A Three-Helix Region of a Sugar-Transport Protein and a Small Binder Built Against It

The target is PTS sugar transporter subunit IIA from Collinsella, or possibly one domain of it; proteins of this family relay phosphate during bacterial sugar uptake. Everything here, structures and binding effects alike, is computed, and nothing has been measured.

Target sequence: MRYLVLVSHGTLAQGVHSVLKMLMGENPLVLSTSLEDGMGADAFTERFRETVSVVGEGDEVVLLGDIVGGSPLTLSMNVLQERGLLSSAIVFGGMSLPMAIAALMKLDAEDPADIRAEIANEGRAGVRELEVSDTDEDEDEDL

The site is a greasy patch ringed by charge. Target residues M22, L23, M24, I101, L104 and M105 supply the oily surface. Around it lie the acids D108, D114, E118, E122, D140, E141 and D142, with K106 as a basic exception.

The binder is a 72-residue minibinder, and this is the design from which the work begins:

Starting binder: QSREEEHRIFREFQRLFVKFRIAQRAARSPDGNERDRRRYRRARAELLRLVERYPDYIERDMPKFLAFLEAQ

A model of the two together, with the target as the first chain:
């Protein structure tokens, strides 16, 4: 089994998770937790252990966090290392909704490199400054 | 085979699937109106055209998401 695990400062991870549910339905392989305001490292570490308790020894993890080098990612990686799950894990910071969607859409991929590539591609492609122009109008129907 | 082409197909599928799911849920809401139903029909048609254009890629990589196209 391969799990998608979302971590963040505050409820960002749960917000992303809620959109994944809206778009792709409930999926027991998608887990989320967060470092809440005032929560210390030990409390988050225990919460993360509980969150990933369903992940078995032969399973794999795709871990997305909000900030590279932030405590949610760092503490989560420490727990995965204790469980022997980190060496096979795919880990990204800078999580965006397109990254999470790509991760879930590709979660079953035979080659983990395909998951890694699509997450990175969608993360980069999703950061675009949109052109604004007074002469452009939405050409779709009256949306 | 082209990795860049596969990324383009995936990106378009992701965009159209999101658009379709949002429109589907709005059209199925108790508060849904005729504009919502029109958006749903258009979004569904657009996604189906992509699926028909790249059947091998979509069937290989995205089969579990095609079931949403059969939902009302």
């Amino acid at each position: 089994m391969r799990y998608l695990v979302l971590v963040s400062h505050g409820t960002l991870a749960q917000g992303v998770h809620s959109v994944l549910k809206m778009l792709m339905g409930e999926n027991p392989l998608v887990l989320s937790t967060s470092l809440e305001d005032g929560m210390g490292a030990d409390a988050f570490t225990e919460r993360f252990r509980e969150t990933v308790s369903v992940v078995g020894e032969g399973d794999e993890v795709v871990l997305l966090g909000d900030i590279v080098g932030g405590s949610p990612l760092t503490l989560s990686m420490n727990v995965l290392q204790e469980r022997g799950l980190l060496s096979s894990a795919i880990v990204f910071g800078g999580m965006s909704l397109p990254m999470a969607i790509a991760a879930l859409m590709k979660l079953d991929a035979e080659d983990p490199a395909d998951i890694r590539a699509e997450i990175a591609n969608e993360g980069r492609a999703g950061v675009r400054e949109l052109e604004v122009s007074d002469t452009d109008e939405d050409e779709d129907e009256d949306l | 085979q082209s990795r860049e082409e596969e990324h383009r197909i995936f990106r378009e599928f992701q965009r159209l699937f999101v658009k379709f799911r949002i429109a589907q849920r709005a059209a199925r809401s108790p508060d849904g109106n005729e504009r919502d139903r029109r958006r749903y029909r258009r979004a569904r048609a657009e996604l189906l055209r992509l699926v028909e254009r790249y059947p091998d890629y979509i069937e290989r990589d995205m089969p579990k998401f095609l079931a949403f196209l059969e939902a009302q």

Its helix 1 does most of the work: F10, F13, F17, V18 and I22 pack on the oily patch, while R3, H7, R11 and R21 reach polar or charged groups. R42 on helix 2 meets D140 and E141. Near the other end, M62, F65 and F68 pack on M24 or M105, D61 pairs with K106, and K64 pairs with D108. Each mutant below is compared with the working design of the moment.

The first mutant carries R21N and R39K, on helices 1 and 2. The binder bearing them is predicted to underperform the working design by a wide margin, so both swaps are dropped. R21 packs on target L23 and its side chain hydrogen-bonds to the backbone of M22 and L23; R39 only grazes D142 and L143. The mutant's modelled pose is too uncertain to read new contacts, but asparagine is shorter and uncharged, and probably cannot replace R21's reach.

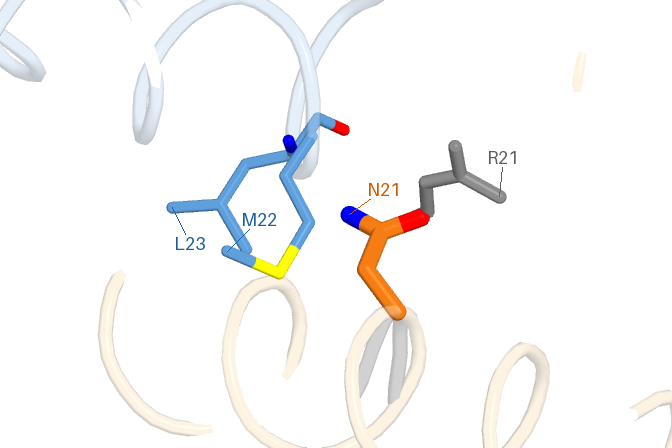
Binder swap R21N beside target residues M22 and L23, with the old side chain in gray, the new one in orange and the target in blue, laid onto the earlier pose. Here and below, any dashes link polar atoms that lie close in one sampled model; the text follows the consensus of the predictions, so the two can differ.

Next come K64Q and F68W, both on helix 4. With these swaps, predicted binding comes out weaker than for the working design, which stays unchanged. K64 had a salt bridge with target D108, and F68 packed on M24. The new pose is unreliable, though neutral glutamine cannot form that salt bridge, which may contribute.

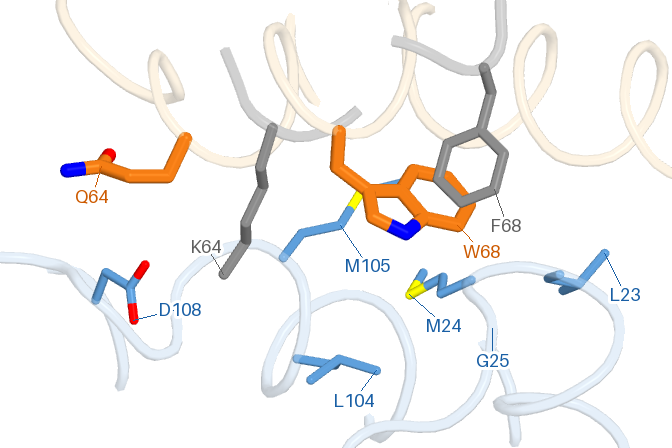
Binder swaps K64Q and F68W near target residues M24, M105 and D108, laid onto the earlier pose.

The third mutant pairs F10L on helix 1 with D61P on helix 3. It is likely a much poorer binder than the working design, and neither swap is kept. F10 packs on target A102, M105, K106, E118 and E122, while D61 forms a salt bridge with K106. No dependable pose shows what follows, but leucine lacks the aromatic ring and proline the charge, so both contacts are probably compromised.

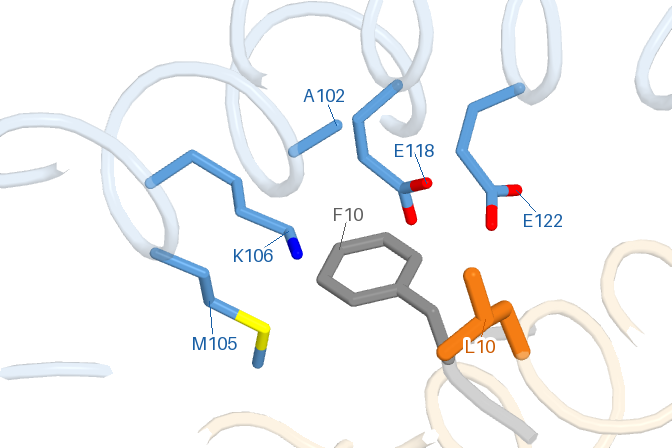
Binder swap F10L facing target residues A102, M105, K106, E118 and E122.

H7P and R39N are tried together next, on helices 1 and 2. After these swaps, the binder is predicted to bind more loosely, and the working design stands. H7 packs on target A117 and N121 and hydrogen-bonds to E118; R39 makes only light contact. The mutant pose cannot be trusted in detail. Proline has no side-chain hydrogen-bonding group and tends to disrupt helices, a plausible reason for the loss.

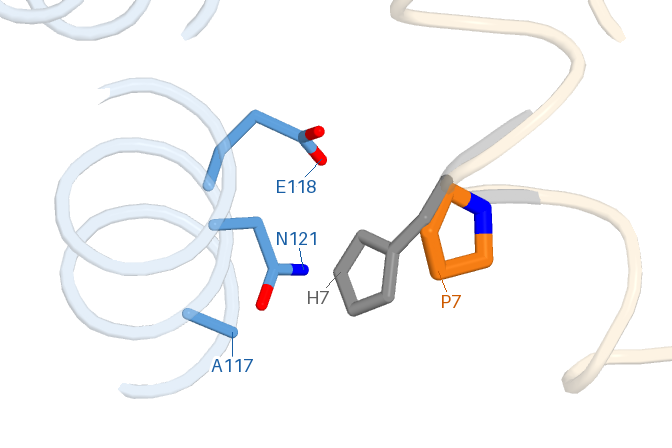
Binder swap H7P near target residues A117, E118 and N121.

R11H and Q14S both change helix 1. The binder bearing them is predicted to outperform the working design, and both are carried forward. R11 had a salt bridge with target E122, a hydrogen bond to N121 and packing on A125; H11 keeps only a hydrogen bond and packing at E122. Q14 touched P98, I101 and M105, whereas S14 packs on M105 alone. Fewer contacts with a better prediction is a result the contacts do not explain.

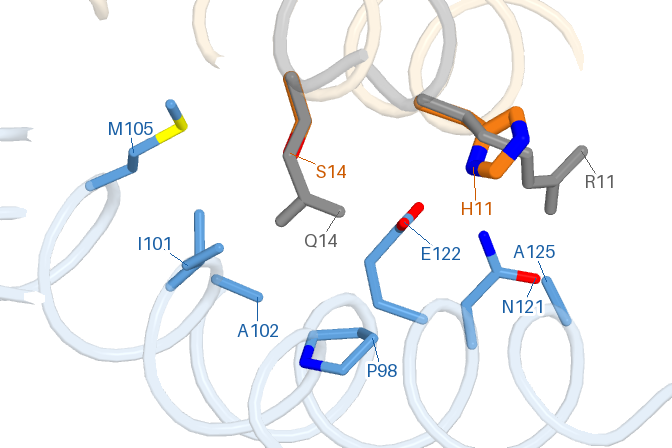
Binder swaps R11H and Q14S near target residues I101, M105, N121 and E122.

R25I, late in helix 1, joins D61N on helix 3. With these swaps, predicted binding comes out stronger than for the working design, which now includes both. I25 packs on target M22, as R25 did. D61 had come to graze K106 only, and N61 hydrogen-bonds to it. Contacts from S14 to M105, I22 to L23 and R42 to D140 disappear. An oily side chain probably suits M22 better than a charged one, though the pair was not separated.

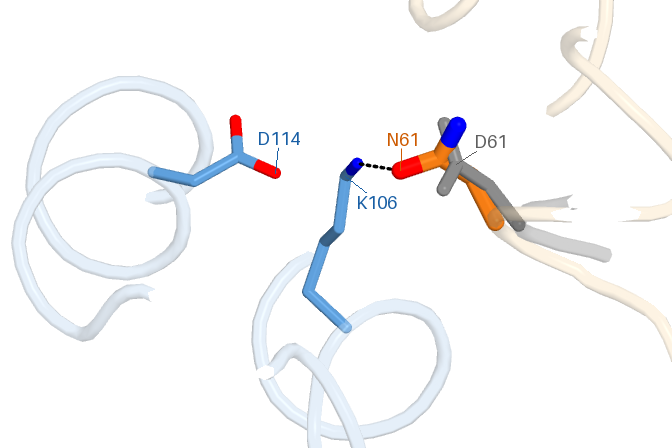
Binder swap D61N near target residues K106 and D114.

F10M and F65P follow, on helices 1 and 4. This mutant is likely a far poorer binder than the working design, so F10 and F65 remain. F10 still spans target A102, M105, K106, E118 and E122, and F65 packs on M24, L104 and M105. With no dependable mutant pose, the inference is simply that both swaps remove an aromatic ring from an oily contact.

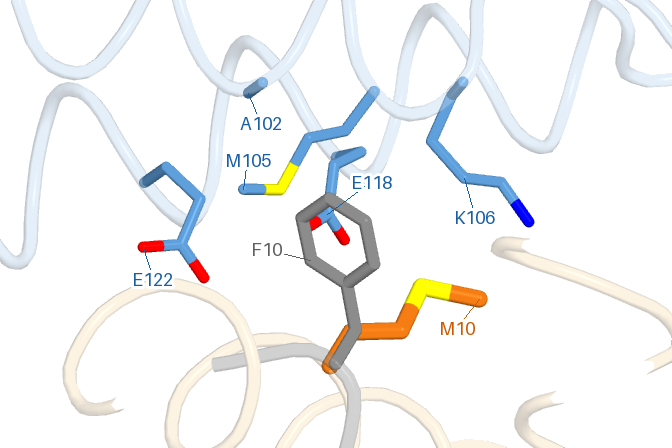
Binder swap F10M facing target residues A102, M105, K106, E118 and E122.

R3K and A23R sit at the start and the later part of helix 1. After these swaps, the binder is predicted to bind more tightly, and both are retained. In the working design neither position held a steady target contact. Now K3 forms a salt bridge with target D114, and the side chain of R23 hydrogen-bonds to the backbone of D142. The positive charge added at position 23 probably suits this acidic rim.

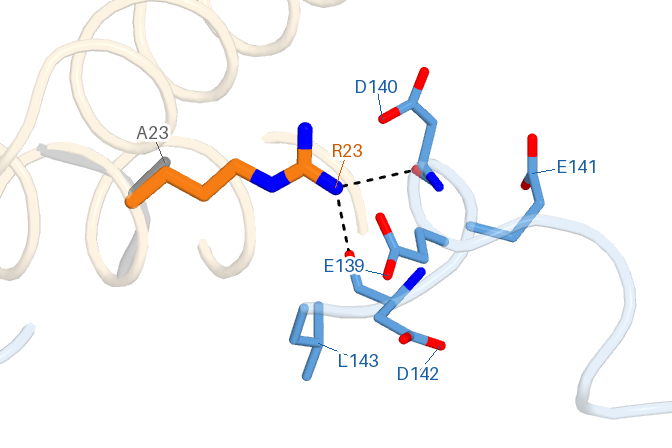
Binder swap A23R near target residues D140, E141, D142 and L143.

F10L returns, this time with R39Q on helix 2. The binder bearing them is predicted to underperform the working design by a wide margin, and both are discarded. L10 packs on target K106 and E118 but loses A102, M105 and E122. R39 had hydrogen-bonded to the backbone of L143; Q39 bonds to D140 instead. H7, S14 and V18 gain packing, evidently not enough to compensate. Leucine's smaller, non-aromatic side chain is the likeliest weakness.

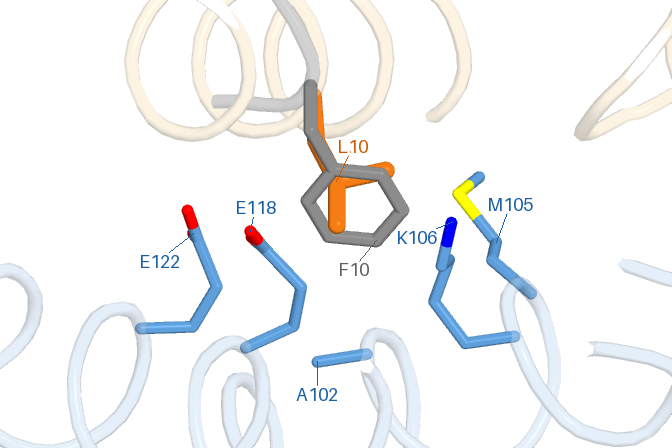
Binder swap F10L, from the pair with R39Q, facing target residues A102, M105, K106, E118 and E122.

H11K and R39H change helices 1 and 2. With these swaps, predicted binding comes out much weaker than for the working design, which keeps H11 and R39. K11 still packs on target E122 but loses the hydrogen bond. R39 gives up its bond to the L143 backbone, and H39 merely grazes E139. The lost polar contacts may matter, and lysine's positive charge evidently does not make up for them.

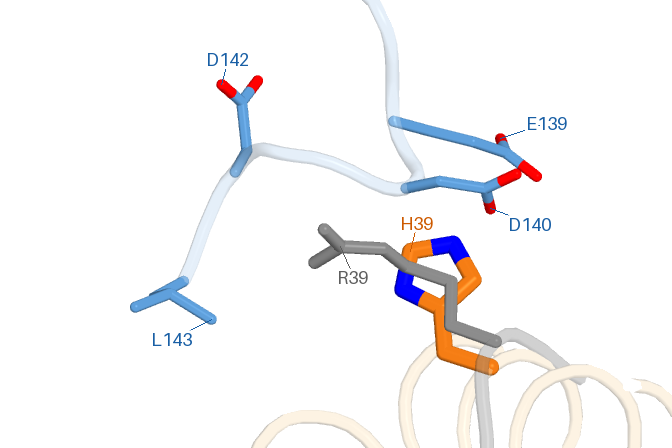
Binder swap R39H near target residues E139, D140, D142 and L143.

M62L lies in a loop and F65W on helix 4. This mutant is likely a better binder than the working design, and both swaps are adopted. M62 only grazed target M105, while L62 packs on it. W65 keeps the packing of F65 on M24, L104 and M105, and its side chain adds a hydrogen bond to the M105 backbone. Tryptophan offers both a broad aromatic surface and a polar group, which probably suits this spot.

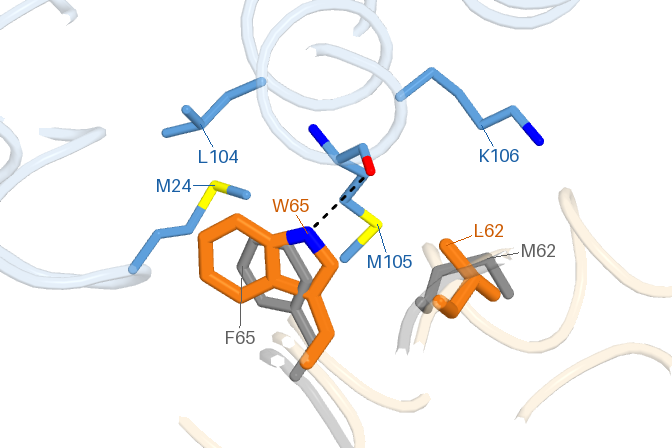
Binder swaps M62L and F65W near target residues M24, L104 and M105.

F17L and R23V are both on helix 1. After these swaps, the binder is predicted to bind more loosely, so F17 and R23 stay. F17 packs on target M105, but L17 only brushes it. R23 was by now just grazing D142, and V23 has no steady contact. Leucine's smaller side chain probably covers the methionine less well.

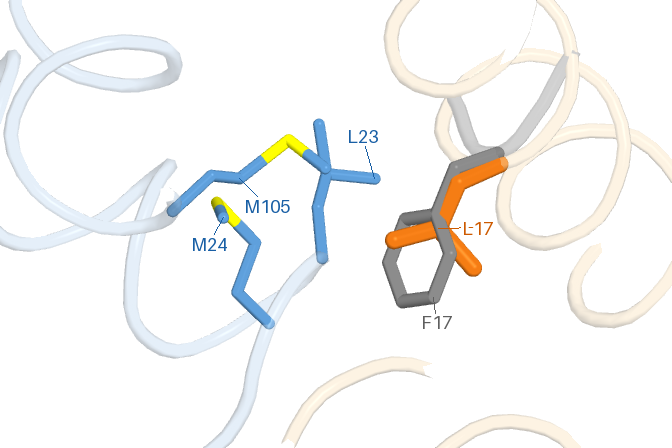
Binder swap F17L near target residues L23, M24 and M105.

F10H and I25W are also on helix 1. The binder bearing them is predicted to underperform the working design by a wide margin, and neither is kept. H10 retains target K106 and E118 but loses A102, M105 and E122. W25 packs on M22 just as I25 does, and H7 trades packing on E118 for N121. Histidine is aromatic but more polar and smaller than phenylalanine, probably a poor match for M105.

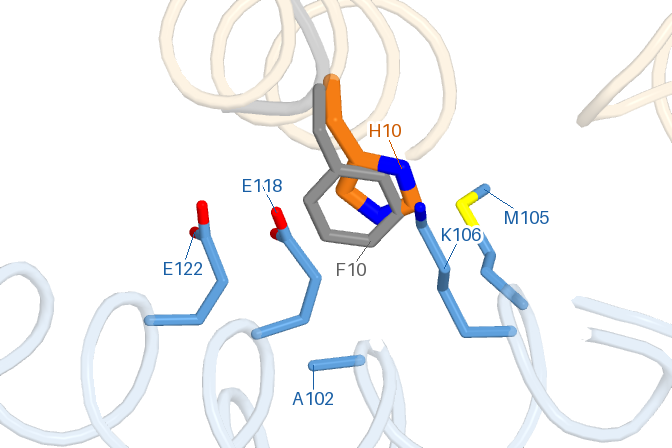
Binder swap F10H facing target residues A102, M105, K106, E118 and E122.

R39N and K64E touch helices 2 and 4. With these swaps, predicted binding comes out weaker than for the working design, which does not change. N39 grazes target D142 as R39 did. K64 lightly touched N27 and D108, and E64 touches only N27. The contacts are slight, but trading positive charge for negative near D108 may be unfavorable.

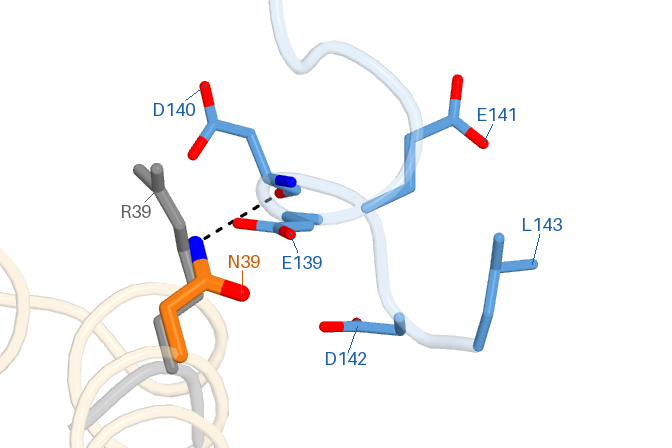
Binder swap R39N near target residues D140, E141, D142 and L143.

R21E and I22V are neighbors on helix 1. This mutant is likely a far poorer binder than the working design, so both originals remain. R21 still packs on target L23 and hydrogen-bonds to the backbone of M22 and L23, while I22 only grazes L23. The new pose is unreliable; reversing the charge at position 21 probably forfeits those bonds.

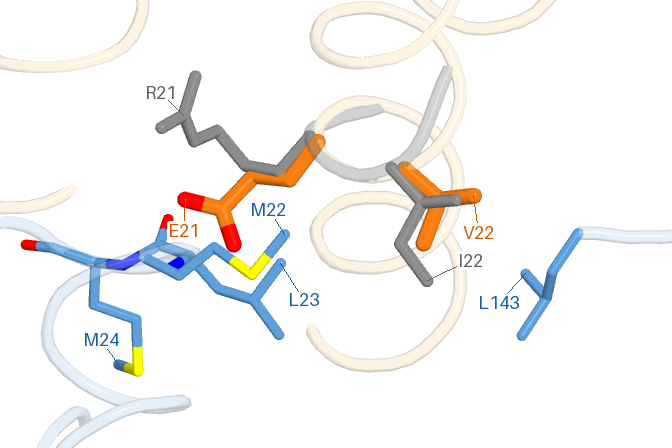
Binder swaps R21E and I22V near target residues M22 and L23, laid onto the earlier pose.

R21A and I22L test the same neighbors. After these swaps, the binder is predicted to bind more loosely, and the working design holds. A21 still packs on target L23 but has no side-chain group to hydrogen-bond with the backbone of M22 and L23. L22 gains packing on L23, which does not make up the difference. The missing hydrogen bonds are the probable cause.

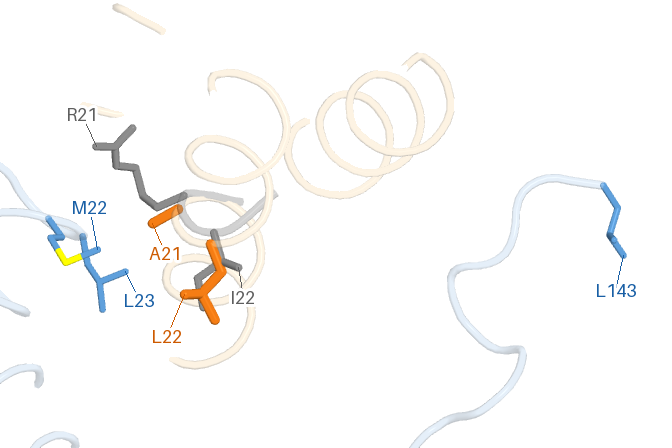
Binder swaps R21A and I22L near target residues M22 and L23.

F13E on helix 1 is paired with Y57W on helix 3. The binder bearing them is predicted to underperform the working design by a wide margin, and both are rejected. F13 packs on target M105, and Y57 grazes K106 and E118. The mutant pose is not dependable, but a charged glutamate is a poor partner for an oily methionine, a likely part of the problem.

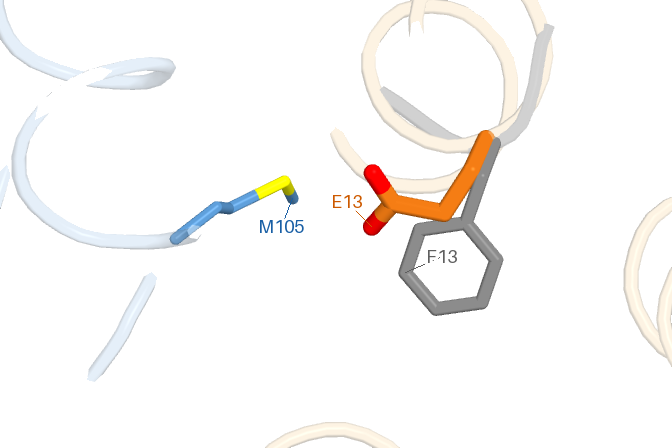
Binder swap F13E near target residue M105, laid onto the earlier pose.

H7E joins K64E, on helices 1 and 4. With these swaps, predicted binding comes out much weaker than for the working design, so H7 and K64 stay. H7 packs on and hydrogen-bonds to target E118; E7 loses both and hydrogen-bonds to N121. E64 again touches N27 but not D108. New acids facing an acidic surface probably meet repulsion.

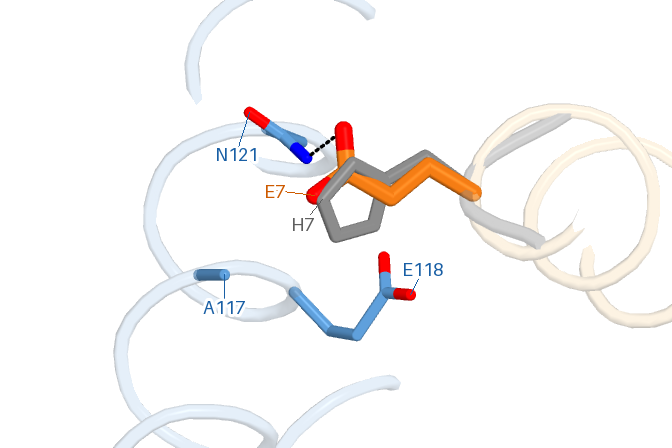
Binder swap H7E near target residues A117, E118 and N121.

S14N on helix 1 is combined with R42F on helix 2. This mutant is likely a poorer binder than the working design, and neither swap is taken. N14 packs on target M105 as S14 does. R42 had no steady contact, whereas F42 packs on E141 and D142. The contacts do not account for the loss, though an oily ring beside acids may be a poor match.

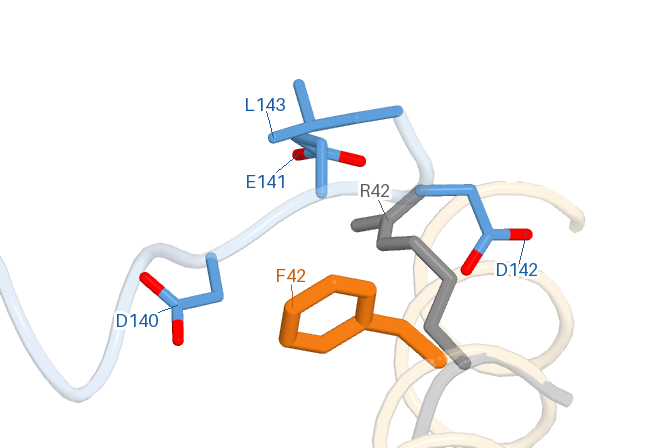
Binder swap R42F near target residues D140, E141 and D142.

The overall best is therefore the working design reached with M62L and F65W. It combines R3K, R11H, Q14S, A23R, R25I, D61N, M62L and F65W, and is predicted to bind far better than the start.

Final binder: QSKEEEHRIFHEFSRLFVKFRIRQIAARSPDGNERDRRRYRRARAELLRLVERYPDYIERNLPKWLAFLEAQ

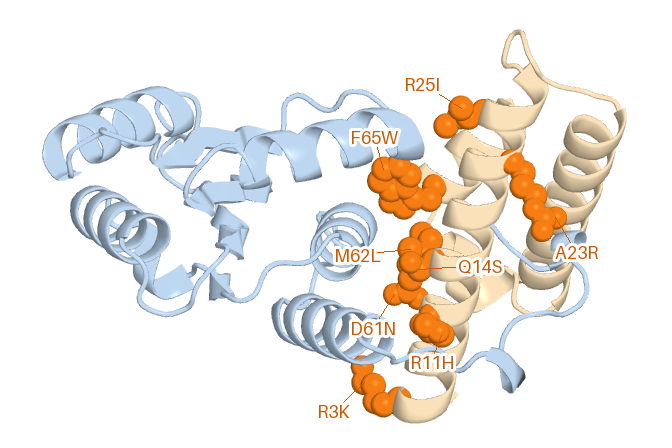
The whole final complex, with the target in pale blue, the binder in pale orange and the side chains that differ from the start as orange spheres.

What this target wants, according to the predictions, is an oily, aromatic core with well-placed polar contacts around it. Position 10 favors phenylalanine: leucine, methionine and histidine all came out far worse, though always beside a second swap. Positions 13 and 17 likewise favor phenylalanine against M105, and 65 favors a large aromatic, with tryptophan in the best design. Leucine at 62 and isoleucine at 25 appear to suit their methionine neighbors.

Position 21 favors arginine, whose side chain reaches the backbone of M22 and L23; asparagine, glutamate and alanine all fared worse. Histidine is favored at 7 and 11, near E118 and E122, but the loss with lysine at 11 suggests that positive charge alone is not enough there. Lysine at 3 and arginine at 23 came in with a gain, as did asparagine at 61 and serine at 14.

The predictions advise against proline at 7, 61 or 65, acids at 7, 13, 21 or 64, and smaller side chains in place of the core phenylalanines. Arginine at 39 and lysine at 64 are best left alone, but their contacts are mostly light and their replacements were never tested singly. That caution applies throughout: every swap was made in a pair, so these lessons are patterns rather than isolated effects.